The target is the divalent-cation tolerance protein CutA from Novosphingobium.

Target sequence: MSVPVPVLIWCPFPDTDSAKAAARVLVEGGLAACANILPAMESVYACQGAVHEGAEVGVLFKTNADLRESCIERLRGLHPYEEPAILGWECPLSLPATMAWLGALKG

Starting nanobody, numbered sequentially along the chain: EVQLVESGGGLVQPGGSLTLSCAASGFTFSIYRMAWYRQAPGKKRELVAFIRSDGIANYMDSVKGRFTISRDNAKNSVYLQMNSLRAEDTAVYYCAAGRLSYGGMSWGQGTLVTVSS

A model of the two together, with the target as the first chain:
């Protein structure tokens, strides 16, 4: 009947291999339909009272509102950081074919 | 400051075993995920395994069933037990610490493992 709303999940990784490994598990497990891996990004962050810079790999996972919590929990377990920054948001305004594609995920 | 010192590398025959150790200081070890990475000649550094602060481990497929990562929070140490070693396991092995929402891992200096007949 109703198709679950598309959801994007953003998460930085320390390297491409860990990003690809996590992405493969989530896509093969049906918790995400796709993961876009953005290499060579620069991160600026605060740590121990100072501002630092470092290279990271950004990943954008495409899933839906029915699966988002399971996707986030699984992603957290697959990540080399203890408390990775995992941010998600809904995309209710999307191309109908994109909504159908993401809504077909079963998990 | 974060300090990670690896030890235990060496020359071992195929099928052999080796235990790597990493001593950590300069941070609250018990709340960090710890990892082992490796870099073979001519290849990029790759993840081998990581272990959560609660002791739950994750392994890359290439080492599952042969390697065991463990940690001792009382000794601020992480270990990699390597069994059934193969020539393709030859690499410099790096201990790494994964921090919250930071850009990257903190790294040790590395310890060389050579698997050769």
């Amino acid at each position: 009947m109703s198709v679950p709303v598309p959801v994007l999940i953003w998460c930085p990784f320390p390297d491409t291999d860990s990003a690809k490994a996590a992405a493969r598990v989530l896509v093969e497990g049906g918790l995400a339909a796709c993961a876009n891996i953005l290499p060579a990004m620069e991160s600026v962050y605060a740590c121990q009272g100072a501002v630092h810079e470092g290279a990271e790999v950004g990943v954008l996972f495409k899933t839906n509102a029915d699966l988002r919590e399971s996707c986030i929990e699984r992603l957290r377990g697959l990540h080399p950081y203890e408390e990775p920054a995992i941010l998600g948001w809904e995309c209710p305004l999307s191309l109908p074919a994109t909504m159908a594609w993401l809504g077909a995920l079963k998990g | 400051e974060v300090q990670l010192v690896e030890s235990g590398g060496g020359l071992v025959q195929p099928g052999g075993s080796l235990t790597l150790s990493c001593a950590a200081s300069g941070f609250t070890f018990s709340i960090y995920r710890m990892a082992w990475y490796r870099q073979a000649p001519g290849k990029k550094r790759e993840l081998v395994a990581f272990i959560r602060s609660d002791g739950i481990a994750n392994y890359m497929d290439s080492v599952k069933g042969r390697f065991t990562i463990s940690r001792d929070n009382a000794k601020n140490s992480v270990y990699l037990q390597m069994n059934s070693l193969r020539a393709e396991d030859t690499a410099v092995y790096y201990c790494a610490a994964g921090r919250l929402s930071y850009g990257g891992m903190s790294w040790g200096q590395g310890t060389l493992v050579t698997v050769s007949s």

The structures and binding effects here may be plausible, but all are computed and none is measured.

Take R52Q+R99W first. The binder's R52, in CDR2, only grazes target G77 and E82, and its R99, in CDR3, just reaches target Y81. If the binder takes on this pair, its predicted engagement with the target will likely be impaired. The variant has no reliable pose and neither substitution can be singled out, so the starting design remains the baseline.

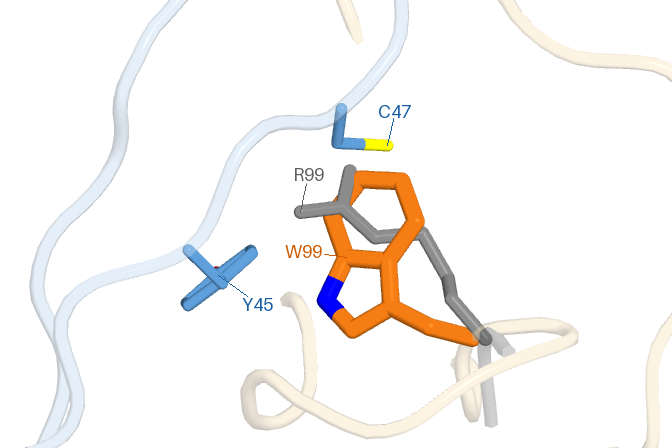
R99W near target Y45 and C47, with the old side chain in gray, the new one in orange and target residues in blue. Each close-up shows one of several predicted models, with close polar atoms joined by dashes; a bond that most other predictions lack is treated as absent in the text.

F50Y adds a hydroxyl to a CDR2 ring that rests against target L78, H79 and P80. What F50Y does, basically, is reduce predicted binding. The tyrosine cannot be placed with confidence, but this largely nonpolar patch may offer its hydroxyl neither room nor a partner.

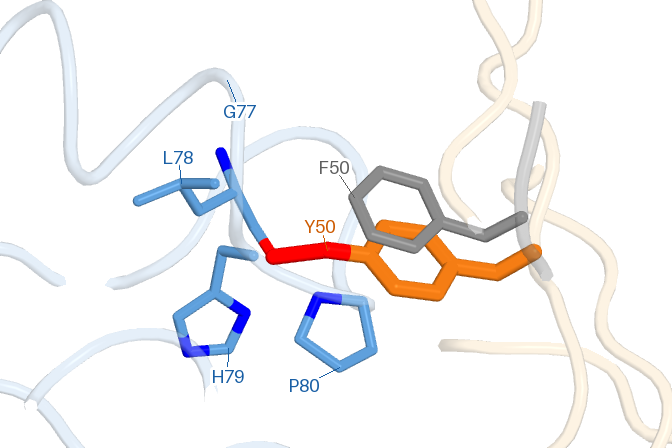
F50Y beside target G77, L78, H79 and P80.

L100I+G103H changes CDR3, where L100 lies against target E83 and G103 skims target Y45, A55, E56 and Y81. The pair is a predicted loss for binding. No dependable pose emerges to explain it. Either branching close to the backbone or losing a flexible glycine could disturb the loop.

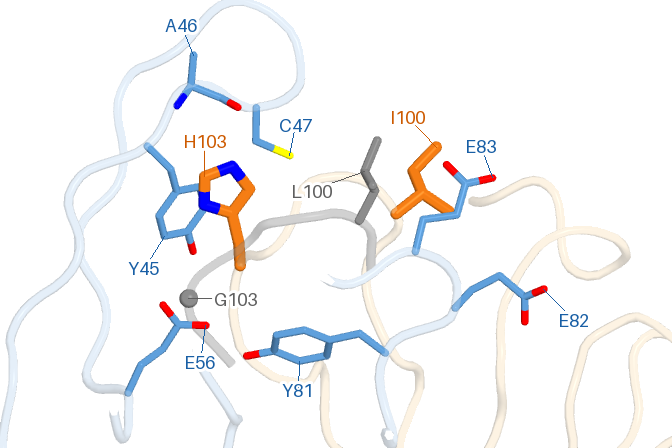
L100I+G103H laid onto the baseline's pose, with target Y45, C47, E56, Y81 and E83.

G98A puts a methyl group on a CDR3 glycine at the edge of target P80, Y81 and E82. Honestly, the G98A mutant looks like a step backward in the predictions. Its placement is uncertain, though a penalty for so small an addition suggests tight space or a backbone shape that favors glycine.

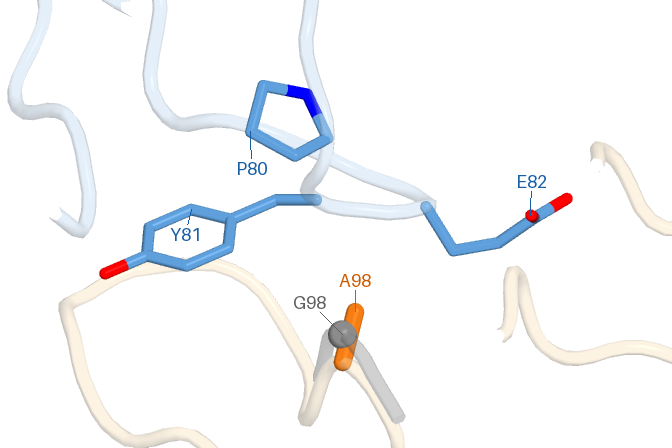
G98A next to target P80, Y81 and E82.

R99K+Y102F makes two conservative CDR3 substitutions. R99 brushes target Y81, while Y102 sits against target Y45 and C47. The predicted call on this one is that it reduces binding. Without a trustworthy pose, there are no new contacts to show whether the lysine or the missing hydroxyl matters more.

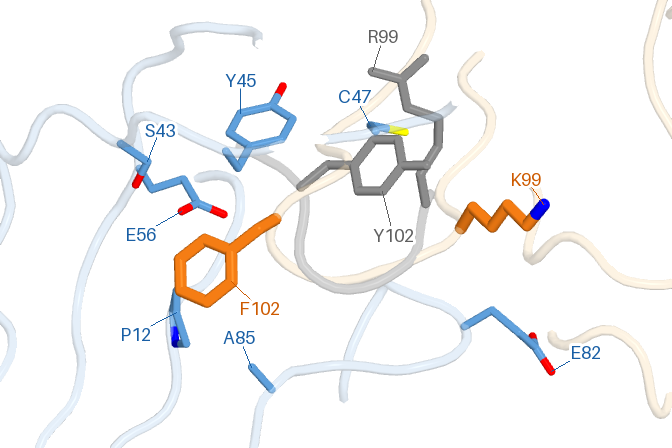
R99K+Y102F with surrounding target residues, including Y45, C47, E56 and E82.

N58I replaces a polar CDR2 residue that has only glancing contact with target G77 and L78. If the binder takes on N58I, its engagement with the target is predicted to be greatly enhanced. I58 settles against target L78, and the binder's R52 gains a hydrogen bond to the backbone of target G77. Isoleucine probably covers the leucine better than an amide can, which may also steady the rest of CDR2. This variant becomes the baseline.

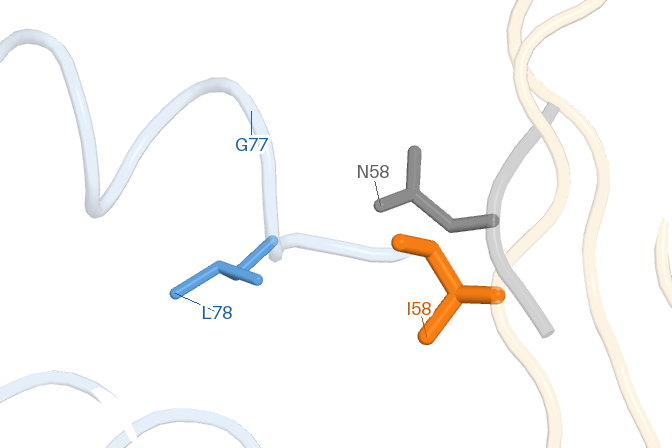
N58I alongside target G77 and L78.

F50M trades the ring lying on target L78, H79 and P80 for a flexible, still hydrophobic chain. What it does, basically, is cut predicted binding sharply. No convincing pose results, but hydrophobicity alone seems insufficient here, and the flat, rigid shape of phenylalanine probably matters.

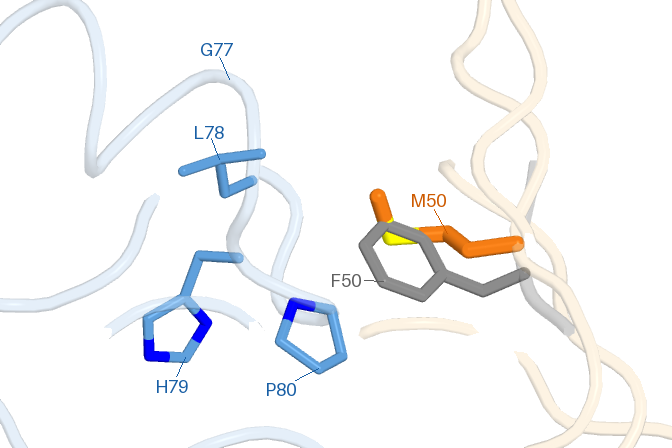
F50M with the target stretch from G77 to P80.

In L100K+G103E, the outgoing leucine leans on target E83 and the glycine hardly reaches target Y45. The pair is a large gain for predicted binding. K100 keeps the packing against target E83 and adds a salt bridge to it, while E103 only grazes target C47. Elsewhere, the binder's R33 picks up a hydrogen bond to the backbone of target Y81, and its framework L47 meets target D17.

Lysine suits a glutamate neighbor because it offers both a hydrocarbon stem and a positive tip. That is a plausible reason for the gain, although this variant does not separate the two substitutions. Both join N58I in the baseline.

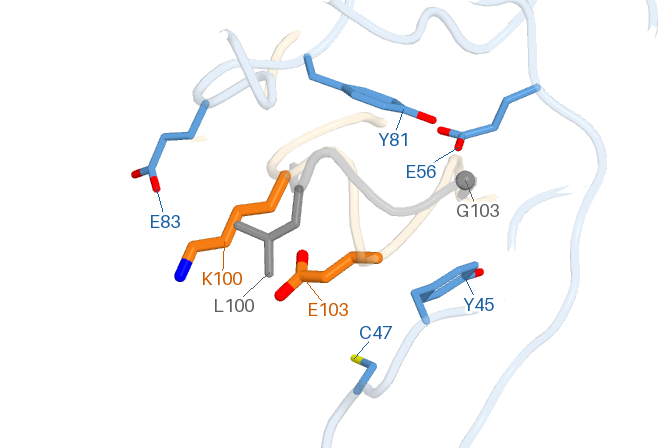
L100K+G103E among target Y45, C47, E56, Y81 and E83.

G104N gives a side chain to a CDR3 glycine that lightly touches target Y81. Honestly, the G104N mutant looks like a wash for predicted binding. N104 lies against target Y45 and hydrogen-bonds to it, but the cost of shedding water or restricting the loop may cancel the benefit. The baseline keeps G104.

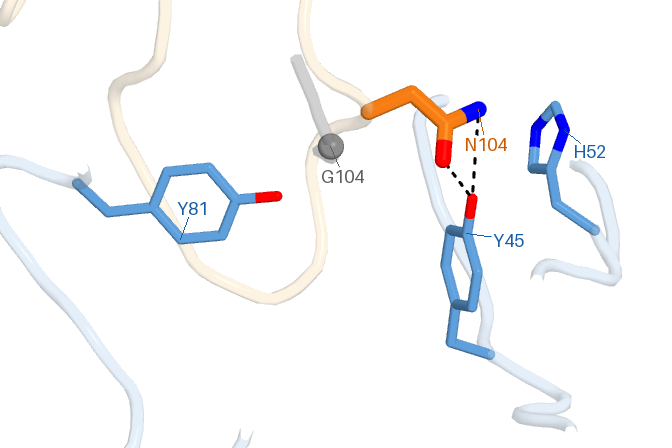
G104N near target Y45, H52 and Y81.

S101F alters a CDR3 serine that nestles against target Y81, P84 and A85 and hydrogen-bonds to the A85 backbone. Predicted call: it reduces binding substantially. F101 still touches target A85 and makes a backbone-to-backbone hydrogen bond with target E83, but the serine's other contacts disappear. So do the bonds from binder R33 to target Y81 and from binder R52 to target G77, along with the contact between binder L47 and target D17. Such scattered losses suggest that the bulky ring shifts how the whole nanobody sits.

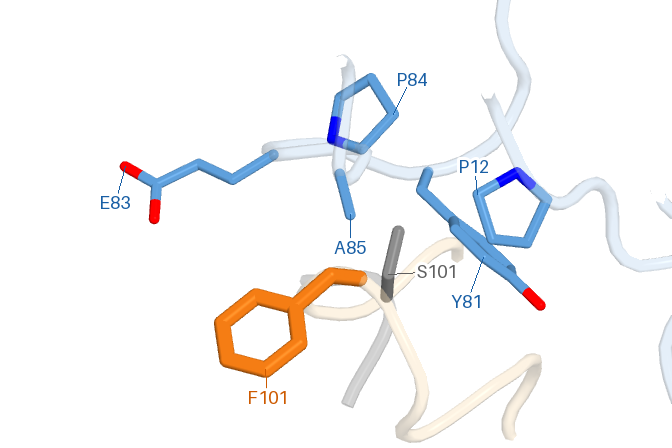
S101F with target P12, Y81, E83, P84 and A85.

G98N+R99K changes neighbors in CDR3. G98 sits at the fringe of target P80, Y81 and E82, and the R99 backbone hydrogen-bonds to the backbone of target E82 and E83. If the binder takes on both, its engagement is expected to be severely impaired. Locally, contacts increase: N98 presses on target Y81, and K99 keeps the backbone bonds while adding packing and a salt bridge with target E83. However, binder R33 loses its bond to target Y81 and no longer sits close to the like-charged target R76, and binder L47 leaves target D17. Filling the space at position 98 may displace R33, though the lysine could share the blame.

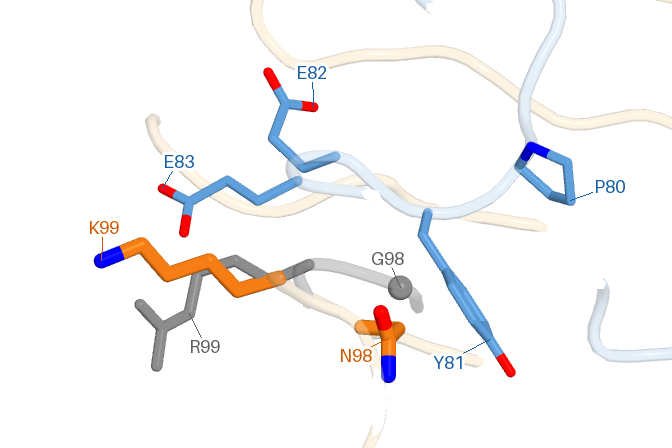
G98N+R99K along target P80, Y81, E82 and E83.

R99Y puts an aromatic ring where arginine holds target E82 and E83 through its main chain. What R99Y does, basically, is leave predicted binding about as it was. Y99 retains those bonds, rests against both glutamates and adds a hydrogen bond to target E83. These contacts may merely compensate for removing a positive charge near an acidic patch. R99 stays in the baseline.

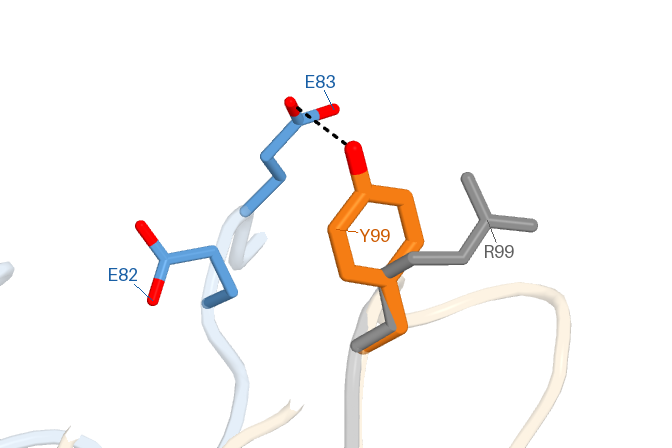
R99Y beside target E82 and E83.

R33Y replaces a CDR1 arginine that hydrogen-bonds to the target backbone at R76, H79 and Y81, despite the nearby positive charge of R76. It also lies along target P80, Y81 and E82 and forms a salt bridge with E82. R33Y is a heavy loss for predicted binding, and the variant finds no reliable pose. Tyrosine presumably cannot stand in for a charged group that donates hydrogen bonds in several directions at once.

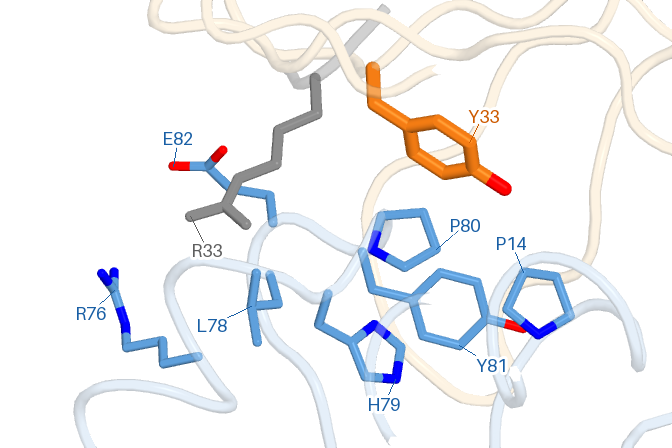
R33Y with target P14, R76 and the stretch from L78 to E82.

F50T puts a small, polar residue in place of the ring covering target L78, H79 and P80. Honestly, the F50T mutant looks like a big step backward in the calculations. Its pose is unresolved, but threonine is probably too short to cover the patch, in line with the apparent preference for phenylalanine's shape.

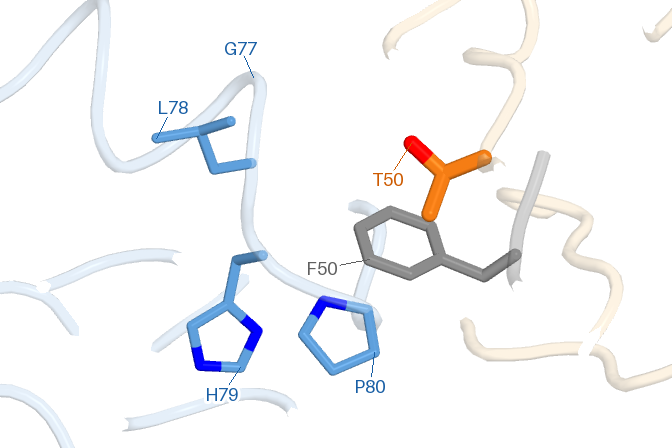
F50T near target G77, L78, H79 and P80.

K100L+S101H restores leucine where lysine forms a salt bridge with target E83, and replaces the serine tucked against target Y81, P84 and A85. The predicted call here is reduced binding. L100 still touches target E83 but cannot pair with its charge. H101 keeps the serine's packing partners, exchanging the hydrogen bond to target A85 for a main-chain one with target E83. Binder Y102 gains contact with target C47, while binder R33 loses its bond to target Y81. The missing charge and the extra bulk could both contribute.

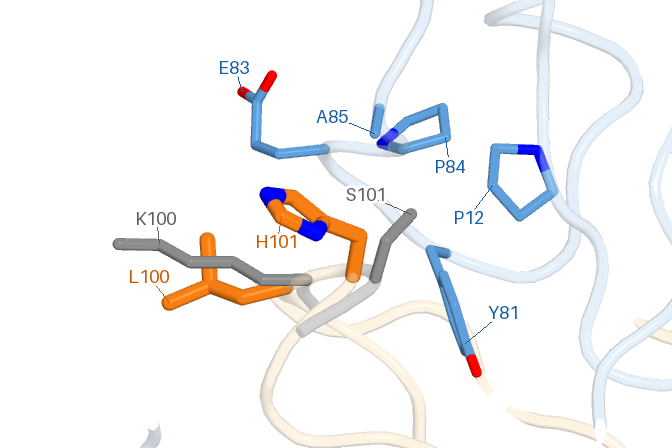
K100L+S101H among target P12, Y81, E83, P84 and A85.

R99K alone keeps the positive charge at the position whose backbone pairs with target E82 and E83. If the binder takes on R99K, its modelled engagement will likely be impaired. The backbone bonds survive, and only the contact between binder L47 and target D17 is lost, so the local contacts do not explain the drop. The result does suggest that R99K may have contributed in the earlier pairs containing it.

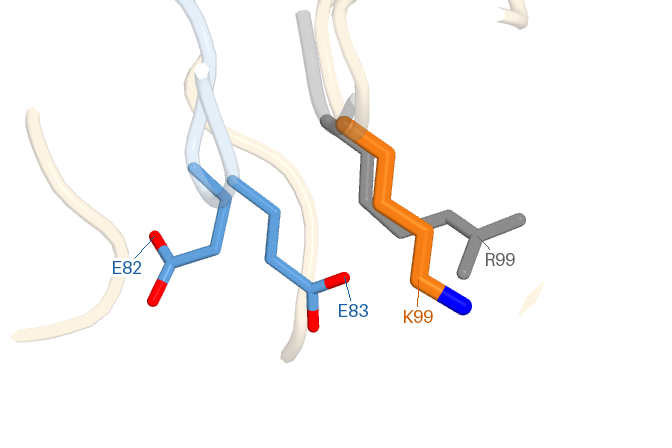
R99K next to target E82 and E83.

The best design overall is N58I+L100K+G103E, which has a confidently modelled interface and is predicted to bind far better than the start.

Its sequence: EVQLVESGGGLVQPGGSLTLSCAASGFTFSIYRMAWYRQAPGKKRELVAFIRSDGIAIYMDSVKGRFTISRDNAKNSVYLQMNSLRAEDTAVYYCAAGRKSYEGMSWGQGTLVTVSS

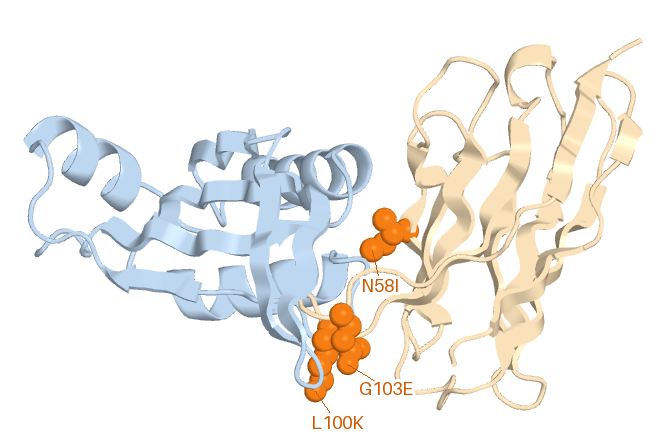
The whole complex, with CutA in pale blue, the nanobody in pale orange and the side chains of N58I+L100K+G103E as orange spheres.

The predictions favor a binder that grips CutA from R76 to A85. On the binder, that means arginine at 33 to engage the target's backbone and E82, phenylalanine at 50 over target L78 to P80, and a hydrophobic side chain such as isoleucine at 58 against target L78. Binder R52 supports this with a bond to target G77, while framework Y37, L47 and M60 and CDR3 M105 cover target residues between P14 and A21.

In CDR3, the favored arrangement is glycine at 98, arginine or tyrosine at 99, lysine at 100 facing target E83, and a small serine at 101 bonding to target A85. Glutamate at 103 accompanies that lysine, but its own contribution is unknown. The predictions argue against tyrosine at 33, swapping out the phenylalanine at 50, adding bulk at 98 or 101, and lysine at 99. Extra contacts, such as those of asparagine at 104, are not enough by themselves to improve predicted binding.